Researcher: The target is a bacterial YCII-related domain-containing protein: METTHVLYLATPPRPSFYMDATPEEYAVIEQHFAFLDGLRQQGKLVLAGPALDGAFGVAILKITDLDEARTIVATDPAVVTGLFTPSLHPLSLGPVTP

The starting nanobody, numbered sequentially, is: QVQLVESGGGLVQAGDSLRLSCAASGRIPVFDSLGWFRQAPGKERERVASINRMTSRTDYADSVKGRFTISRDNAKRTLYLQMNTLKPEDTAVYYCAALSVLLEWYWGQGTQVTVSS

Folding the sequences together gives this model.
Amino acid sequence: METTHVLYLATPPRPSFYMDATPEEYAVIEQHFAFLDGLRQQGKLVLAGPALDGAFGVAILKITDLDEARTIVATDPAVVTGLFTPSLHPLSLGPVTP
Amino acid sequence: QVQLVESGGGLVQAGDSLRLSCAASGRIPVFDSLGWFRQAPGKERERVASINRMTSRTDYADSVKGRFTISRDNAKRTLYLQMNTLKPEDTAVYYCAALSVLLEWYWGQGTQVTVSS
Repeated sequence: METTHVLYLATPPRPSFYMDATPEEYAVIEQHFAFLDGLRQQGKLVLAGPALDGAFGVAILKITDLDEARTIVATDPAVVTGLFTPSLHPLSLGPVTP
Repeated sequence: QVQLVESGGGLVQAGDSLRLSCAASGRIPVFDSLGWFRQAPGKERERVASINRMTSRTDYADSVKGRFTISRDNAKRTLYLQMNTLKPEDTAVYYCAALSVLLEWYWGQGTQVTVSS
């Protein structure tokens, strides 16, 4: 499937996670932020942030190969440790105007 | 319930330095940005410095640029404000503040900094 972007949904371990992270979870989320910042610096991250109801975190990746996106996301410290459950979806973005 | 606790305030003379600390413990919100605010008597609270958790990008009020430095220690979950070359106009209550990734603000109780001439 040809794509321009990939949606990375990161489901936290519980709905309250963003409000009440443990010290151990906090350490992992710091590494997760470093992972996302690395993608941003490579021009591969369009946006990222949690849903405000705490249901999941969203990252829009500028990656055209879904298998490449799977390989990259598998290295996310939050995925490696099992803190987040990843779900990846090829994504078509609608028109974006300035 | 999250508690941000400031320390390091006090009475100093103009030209002195102080280092403020802000700590949180236990279970805490995932923060997007962290910062220091201050409020002098009769004035509105103003932002002094901020740091973004993900990028570590810092921002400073013009009145403190070059004199104050914000930093953090992720292992200790502690935020710092190094205040050099203090002036009487820096006299204020200094508050640690954090904005969570869910866009909620958390505030400390404040620490007094008094700079005499």

Modeller: Every structure and effect described here comes from computational prediction, not measurement.

Researcher: In CDR2, the binder's Arg53 packs against target Tyr26, Glu30 and Phe33, hydrogen-bonding to the tyrosine and forming a salt bridge with the glutamate. Is Arg53Gly tolerated without loss of predicted affinity?

Modeller: Yes, with predicted affinity about unchanged. Glycine only grazes Phe33, and the binder's Arg72 also loses its salt bridge to Glu30, so these polar contacts seem dispensable. The starting design remains the baseline.

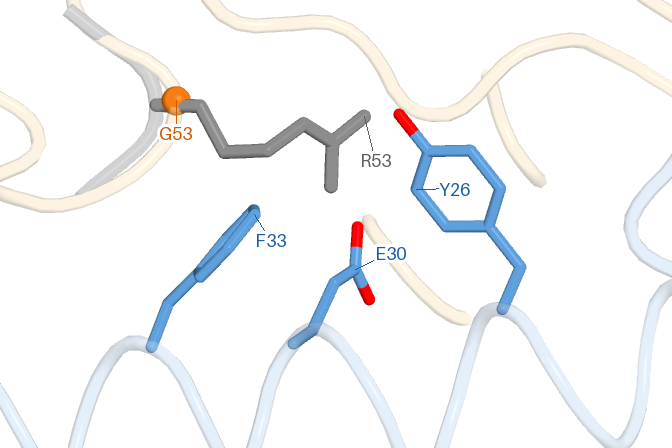
Arg53Gly beside target Tyr26, Glu30 and Phe33, with the old side chain gray, the new orange and target residues blue. These views use one predicted model apiece and draw its polar contacts as dashes; the text goes by what most predictions agree on, which may be fewer bonds.

Researcher: The binder's Ile28, in CDR1, touches target Tyr26 and Ala21, while Met54 lies against target Phe33, Leu36 and Asp37. Do Ile28Met, Arg53Phe and Met54Ala together weaken the modelled interaction?

Modeller: Yes, they do. Met28 keeps the isoleucine's contacts and Phe53 keeps the arginine's packing without its polar bonds, but Ala54 reaches only Phe33. Lost coverage of that helix may contribute, though no change is isolated.

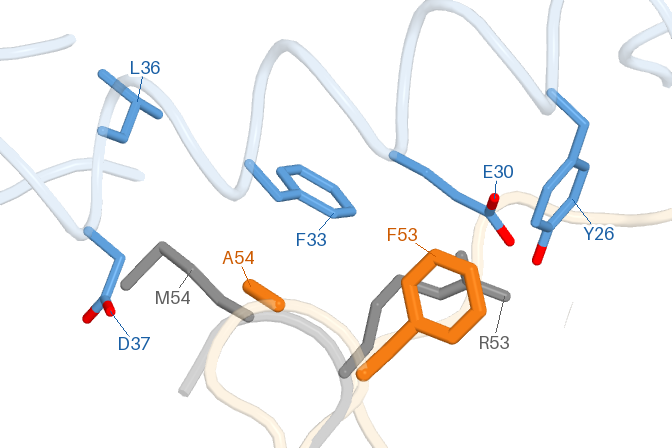
Arg53Phe and Met54Ala with target Tyr26, Glu30, Phe33, Leu36 and Asp37.

Researcher: In CDR1, Val30 sits among target Phe17, Tyr18, Ile29 and Phe33, while Phe31 just brushes Tyr26 and Phe33. Do Val30Ile, Phe31Leu and Arg53Ser make a better binder?

Modeller: Yes, by prediction, and this becomes the baseline. Ile30 keeps a backbone hydrogen bond to Tyr18 and adds Ala21 and Tyr26, though Phe17 drops away here. Leu31 stays peripheral, and Ser53 rests on Phe33. The binder's Arg77 gains a salt bridge to target Glu30, while Arg27 loses one to Asp20 but escapes the like-charged Arg14. Isoleucine may fill the hydrophobic pocket better, but the changes share the credit.

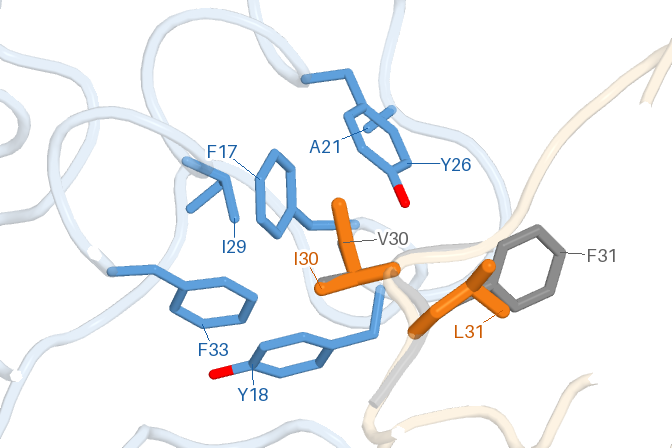
Val30Ile and Phe31Leu with target Phe17, Tyr18, Ala21, Tyr26, Ile29 and Phe33.

Researcher: The binder's Thr55 touches target Asp37 and Arg40, and Val101, in CDR3, touches target Tyr18 and Pro50. Is the Thr55Glu, Val101Tyr variant predicted to bind more strongly?

Modeller: No, it appears to bind far more weakly. Glu55 pairs with Arg40 but sits near the negative Asp37. Tyr101 additionally reaches Phe33, and the binder's Arg77 loses its hold on Tyr26 and Glu30. Charge repulsion or crowding by the ring could be responsible.

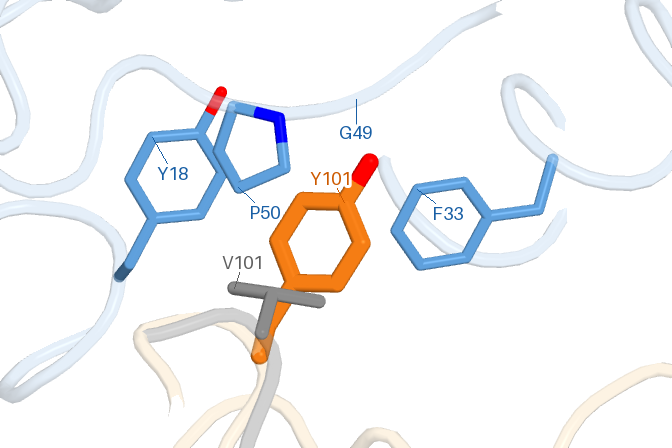
Val101Tyr with target Tyr18, Phe33, Gly49 and Pro50.

Researcher: The binder's Pro29 rests on target Met19 and hydrogen-bonds through its backbone to Tyr26, Ile30 occupies the pocket, and Leu103 touches target Leu52. With Pro29Thr, Ile30Val and Leu103Tyr, is less affinity retained than in the baseline?

Modeller: Yes, far less is predicted, and the binder has no reliable placement. Valine was accommodated in the starting design, so I suspect the loss of proline's rigidity or the bulkier residue at 103.

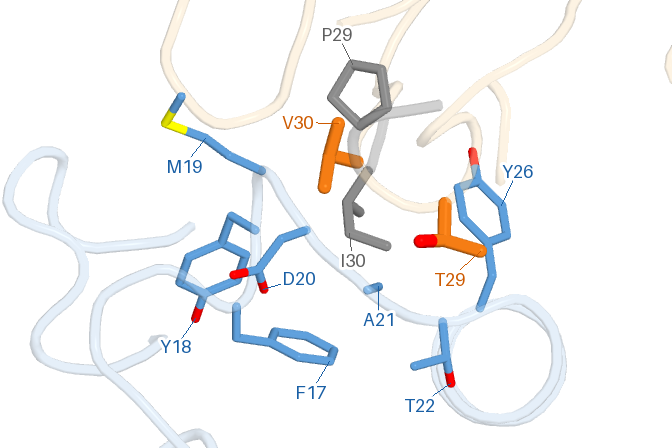
Ile30Val and Pro29Thr, laid onto the earlier design's pose, with target Phe17, Tyr18, Met19, Asp20, Ala21, Thr22 and Tyr26.

Researcher: The binder's Arg27 lies against target Asp20, and Leu31 skims Tyr26 and Phe33. Are Arg27Tyr and Leu31Met tolerated?

Modeller: No, predicted affinity falls sharply. Tyr27 finds no lasting contact, and Met31 is as marginal as leucine. A positive side chain may suit the acidic Asp20, although the two changes cannot be separated.

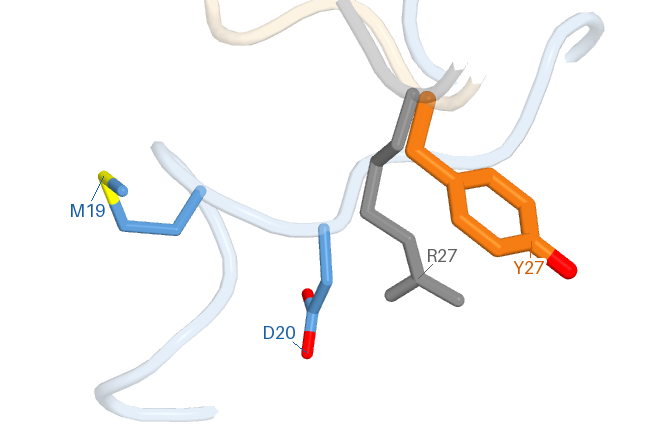
Arg27Tyr near target Met19 and Asp20.

Researcher: In CDR2, Arg57 sits near the target's Arg40. Does Arg57Ser weaken the interaction?

Modeller: No, the modelled interaction tightens, and this is the new baseline. Serine makes no steady contact with the target, so the gain probably comes from removing repulsion between positive charges.

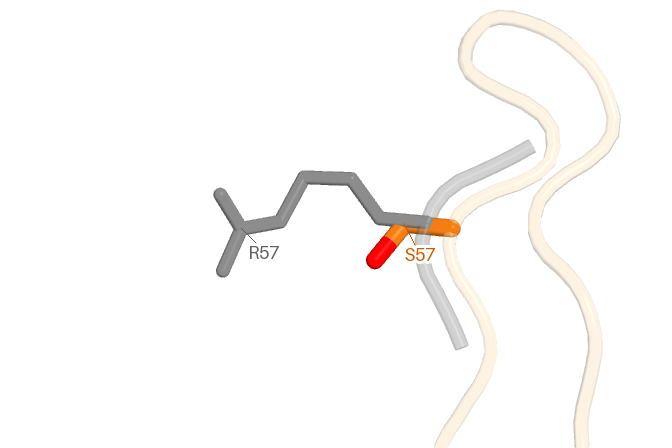
Arg57Ser, with no target residue close enough to draw.

Researcher: The binder's Ser53 touches target Phe33, and Met54 touches Phe33 and Leu36. Do Ser53Val and Met54Phe make it a better binder?

Modeller: No, a much worse one in the prediction. Val53 loses contact, Phe54 keeps only Phe33, and neighbouring Thr55 comes away from target Asp37 and Arg40. Branched or rigid side chains may fit this helix less well than a small serine beside a flexible methionine.

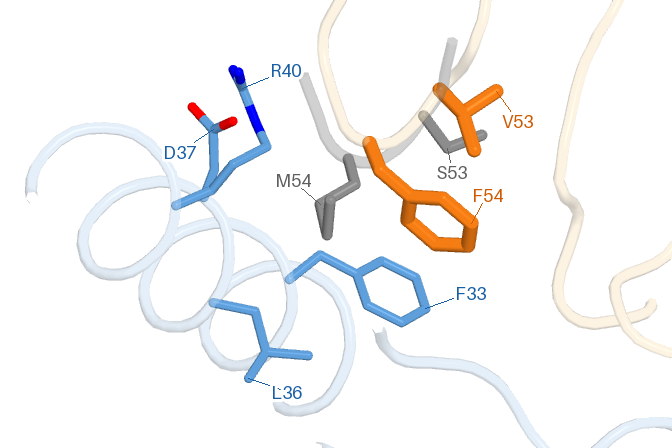
Met54Phe and Ser53Val with target Phe33, Leu36, Asp37 and Arg40.

Researcher: The binder's Ile28 leans on target Tyr26. Is the Ile28Tyr variant predicted to bind more strongly?

Modeller: No, more weakly. Tyrosine still meets Tyr26, but the binder's Pro29 loses its backbone hydrogen bond to that residue, and Arg27 comes near target Arg14. The larger ring seems to shift CDR1 without adding a partner.

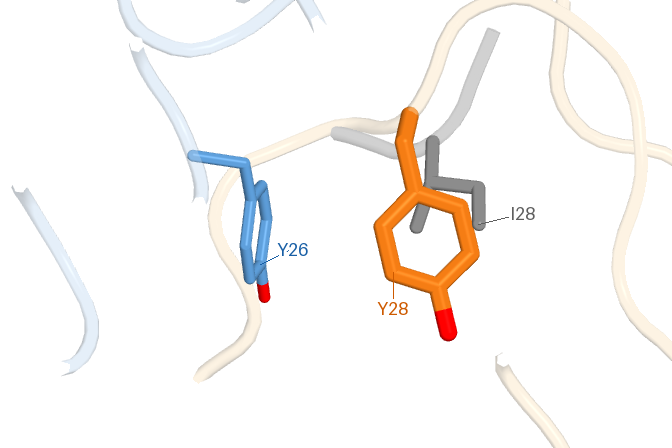
Ile28Tyr against target Tyr26.

Researcher: The binder's Ser100 and Tyr106, in CDR3, hardly reach target Met19, while Arg27 contacts Asp20. Does the Arg27Gly, Ser100Phe, Tyr106Ile variant retain less affinity than the baseline?

Modeller: Yes, much less is expected, with no dependable binding pose. Glycine removes the side chain facing Asp20, and the other changes could reshape CDR3, but the cause is unresolved.

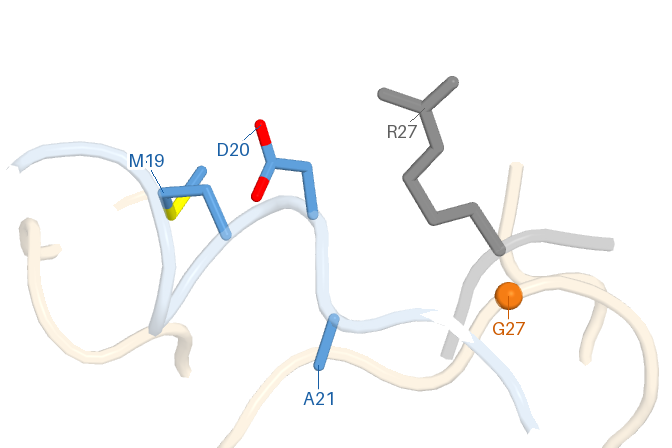
Arg27Gly near target Met19, Asp20 and Ala21.

Researcher: In this baseline, Ile30 contacts target Phe17, Tyr18, Ala21, Tyr26, Ile29 and Phe33. Arg27 still meets Asp20, and Thr55 meets Asp37 and Arg40. Are Arg27Tyr, Ile30Leu and Thr55Tyr tolerated?

Modeller: No, predicted affinity drops steeply and the complex is uncertain. Arg27Tyr also appeared in an earlier weakened variant, so this does not show that leucine misfits the pocket.

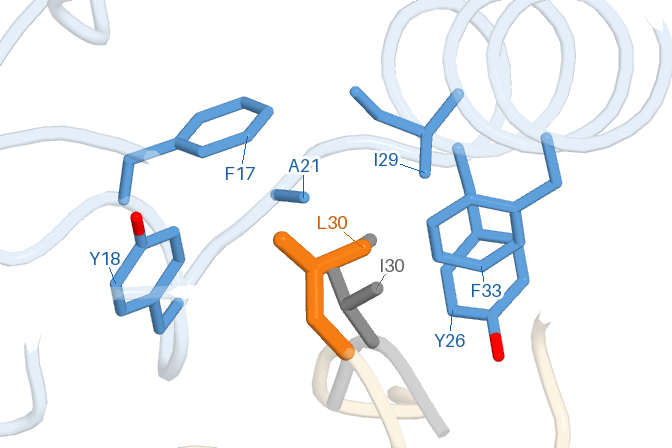
Ile30Leu with target Phe17, Tyr18, Ala21, Tyr26, Ile29 and Phe33.

Researcher: The binder's Leu102 nestles among target Tyr18, Met19, Pro50 and Leu52, with Ser100 at the fringe by Met19. Do Ser100Leu and Leu102Gly weaken the interaction?

Modeller: Yes, greatly in the model, which settles on no convincing arrangement. Glycine leaves nothing to cover that hydrophobic patch, a plausible cause, though enlarging position 100 may also hurt.

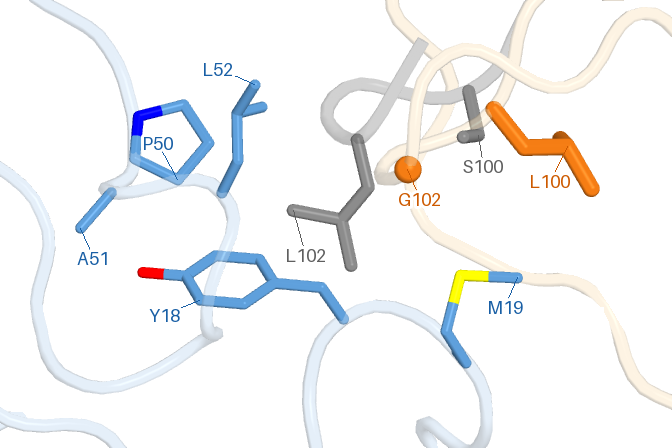
Leu102Gly and Ser100Leu, laid onto the earlier design's pose, with target Tyr18, Met19, Pro50, Ala51 and Leu52.

Researcher: With Ile30 in the pocket and Leu102 on that patch, do Ile30Tyr and Leu102Arg make a better binder?

Modeller: No, a far worse one is predicted. Tyr30 reaches target Pro50 but gives up Ala21 and Tyr26. Arg102 hydrogen-bonds to the backbone of Leu52 but leaves Tyr18 and Pro50. The binder's Pro29 also loses its contacts. Extra bulk in the pocket and a charge on a nonpolar surface are both likely costs.

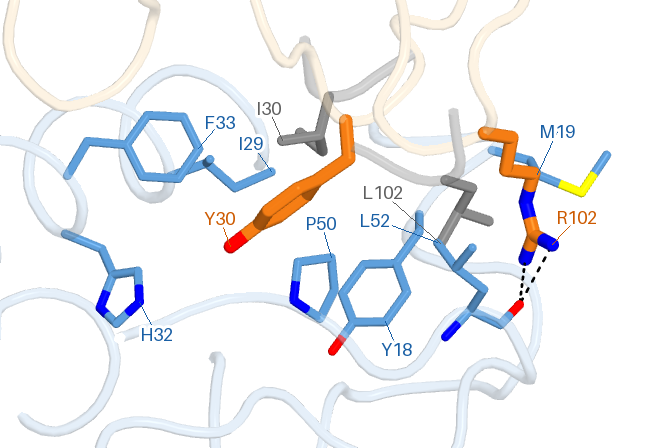
Ile30Tyr and Leu102Arg with target Tyr18, Met19, Ile29, His32, Phe33, Pro50 and Leu52.

Researcher: The binder's Leu31 now makes a backbone hydrogen bond to target Tyr26. Is the Leu31Val variant predicted to bind more strongly?

Modeller: No, it appears comparable, and the baseline stands. Valine keeps the bond, as suits a contact made through the main chain.

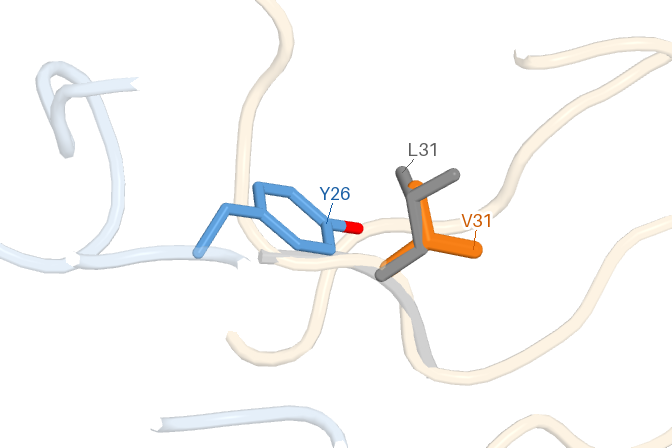
Leu31Val near target Tyr26.

Researcher: Ile30 is ringed by the target's aromatic and aliphatic residues. Does Ile30Trp alone retain less affinity than the baseline?

Modeller: Yes, far less is computed, and the binder cannot be placed with confidence. Tryptophan is probably too large for a pocket that accepts valine and isoleucine.

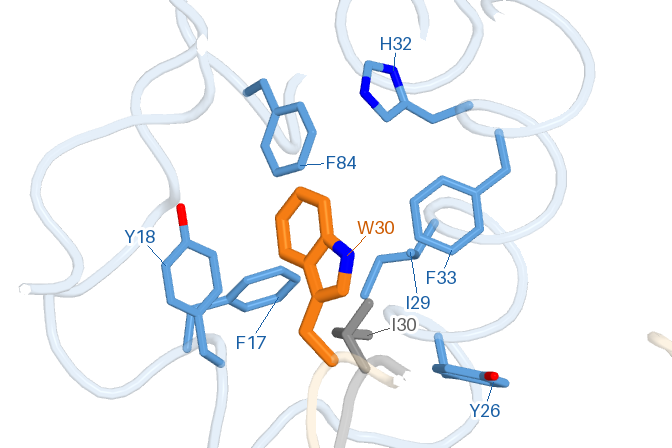
Ile30Trp with target Phe17, Tyr18, Tyr26, Ile29, His32, Phe33 and Phe84.

Researcher: Neither the binder's Leu34, in CDR1, nor Ser56, in CDR2, consistently touches the target. Are Leu34Val and Ser56Thr tolerated?

Modeller: Yes, and predicted affinity even improves, so both are kept. Neither new residue makes steady contact, but the binder's Met54 now reaches target Leu45. The loops may settle differently, though the contacts do not fully explain the gain.

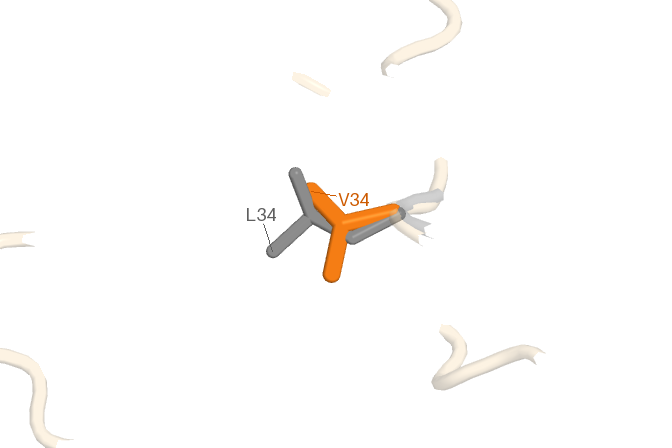
Leu34Val, with no target residue close enough to draw.

Researcher: Which design is best overall?

Modeller: That last variant, carrying Val30Ile, Phe31Leu, Leu34Val, Arg53Ser, Ser56Thr and Arg57Ser. It has a confidently modelled interface and is predicted to bind far better than the start: QVQLVESGGGLVQAGDSLRLSCAASGRIPILDSVGWFRQAPGKERERVASINSMTTSTDYADSVKGRFTISRDNAKRTLYLQMNTLKPEDTAVYYCAALSVLLEWYWGQGTQVTVSS

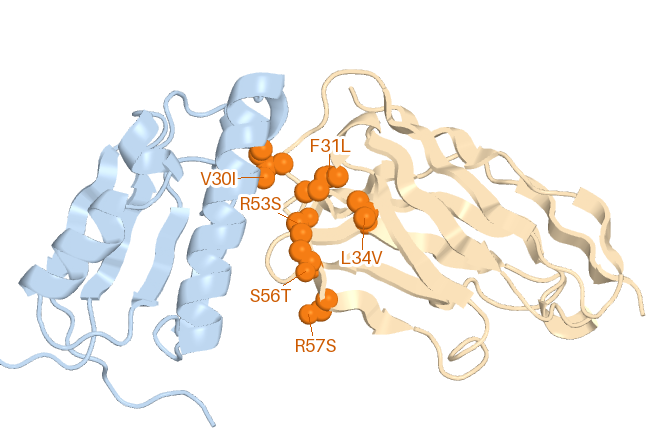
The final complex, with the target pale blue, the binder pale orange and side chains that differ from the start as orange spheres.

Researcher: What does this target want from a binder?

Modeller: The predictions favor a largely hydrophobic interface with closely fitted side chains. In CDR1, that means isoleucine at 30, in the pocket around target Tyr18, Tyr26 and Phe33, supported by Ile28, Pro29 and backbone hydrogen bonds, with Arg27 facing Asp20. Position 31 accepts leucine or valine.

In CDR2, they favor a small residue at 53, flexible Met54 along target Phe33, Leu36 and Leu45, and neutral Thr55 beside Arg40. In CDR3, aliphatic Val101, Leu102 and Leu103 cover the patch formed by target Tyr18, Met19, Pro50 and Leu52.

The clearest things to avoid are tryptophan at 30, tyrosine at 28 and arginine at 57. Combined changes also argue, less directly, against acid at 55, bulk at 100 or 101, and glycine or charge at 102.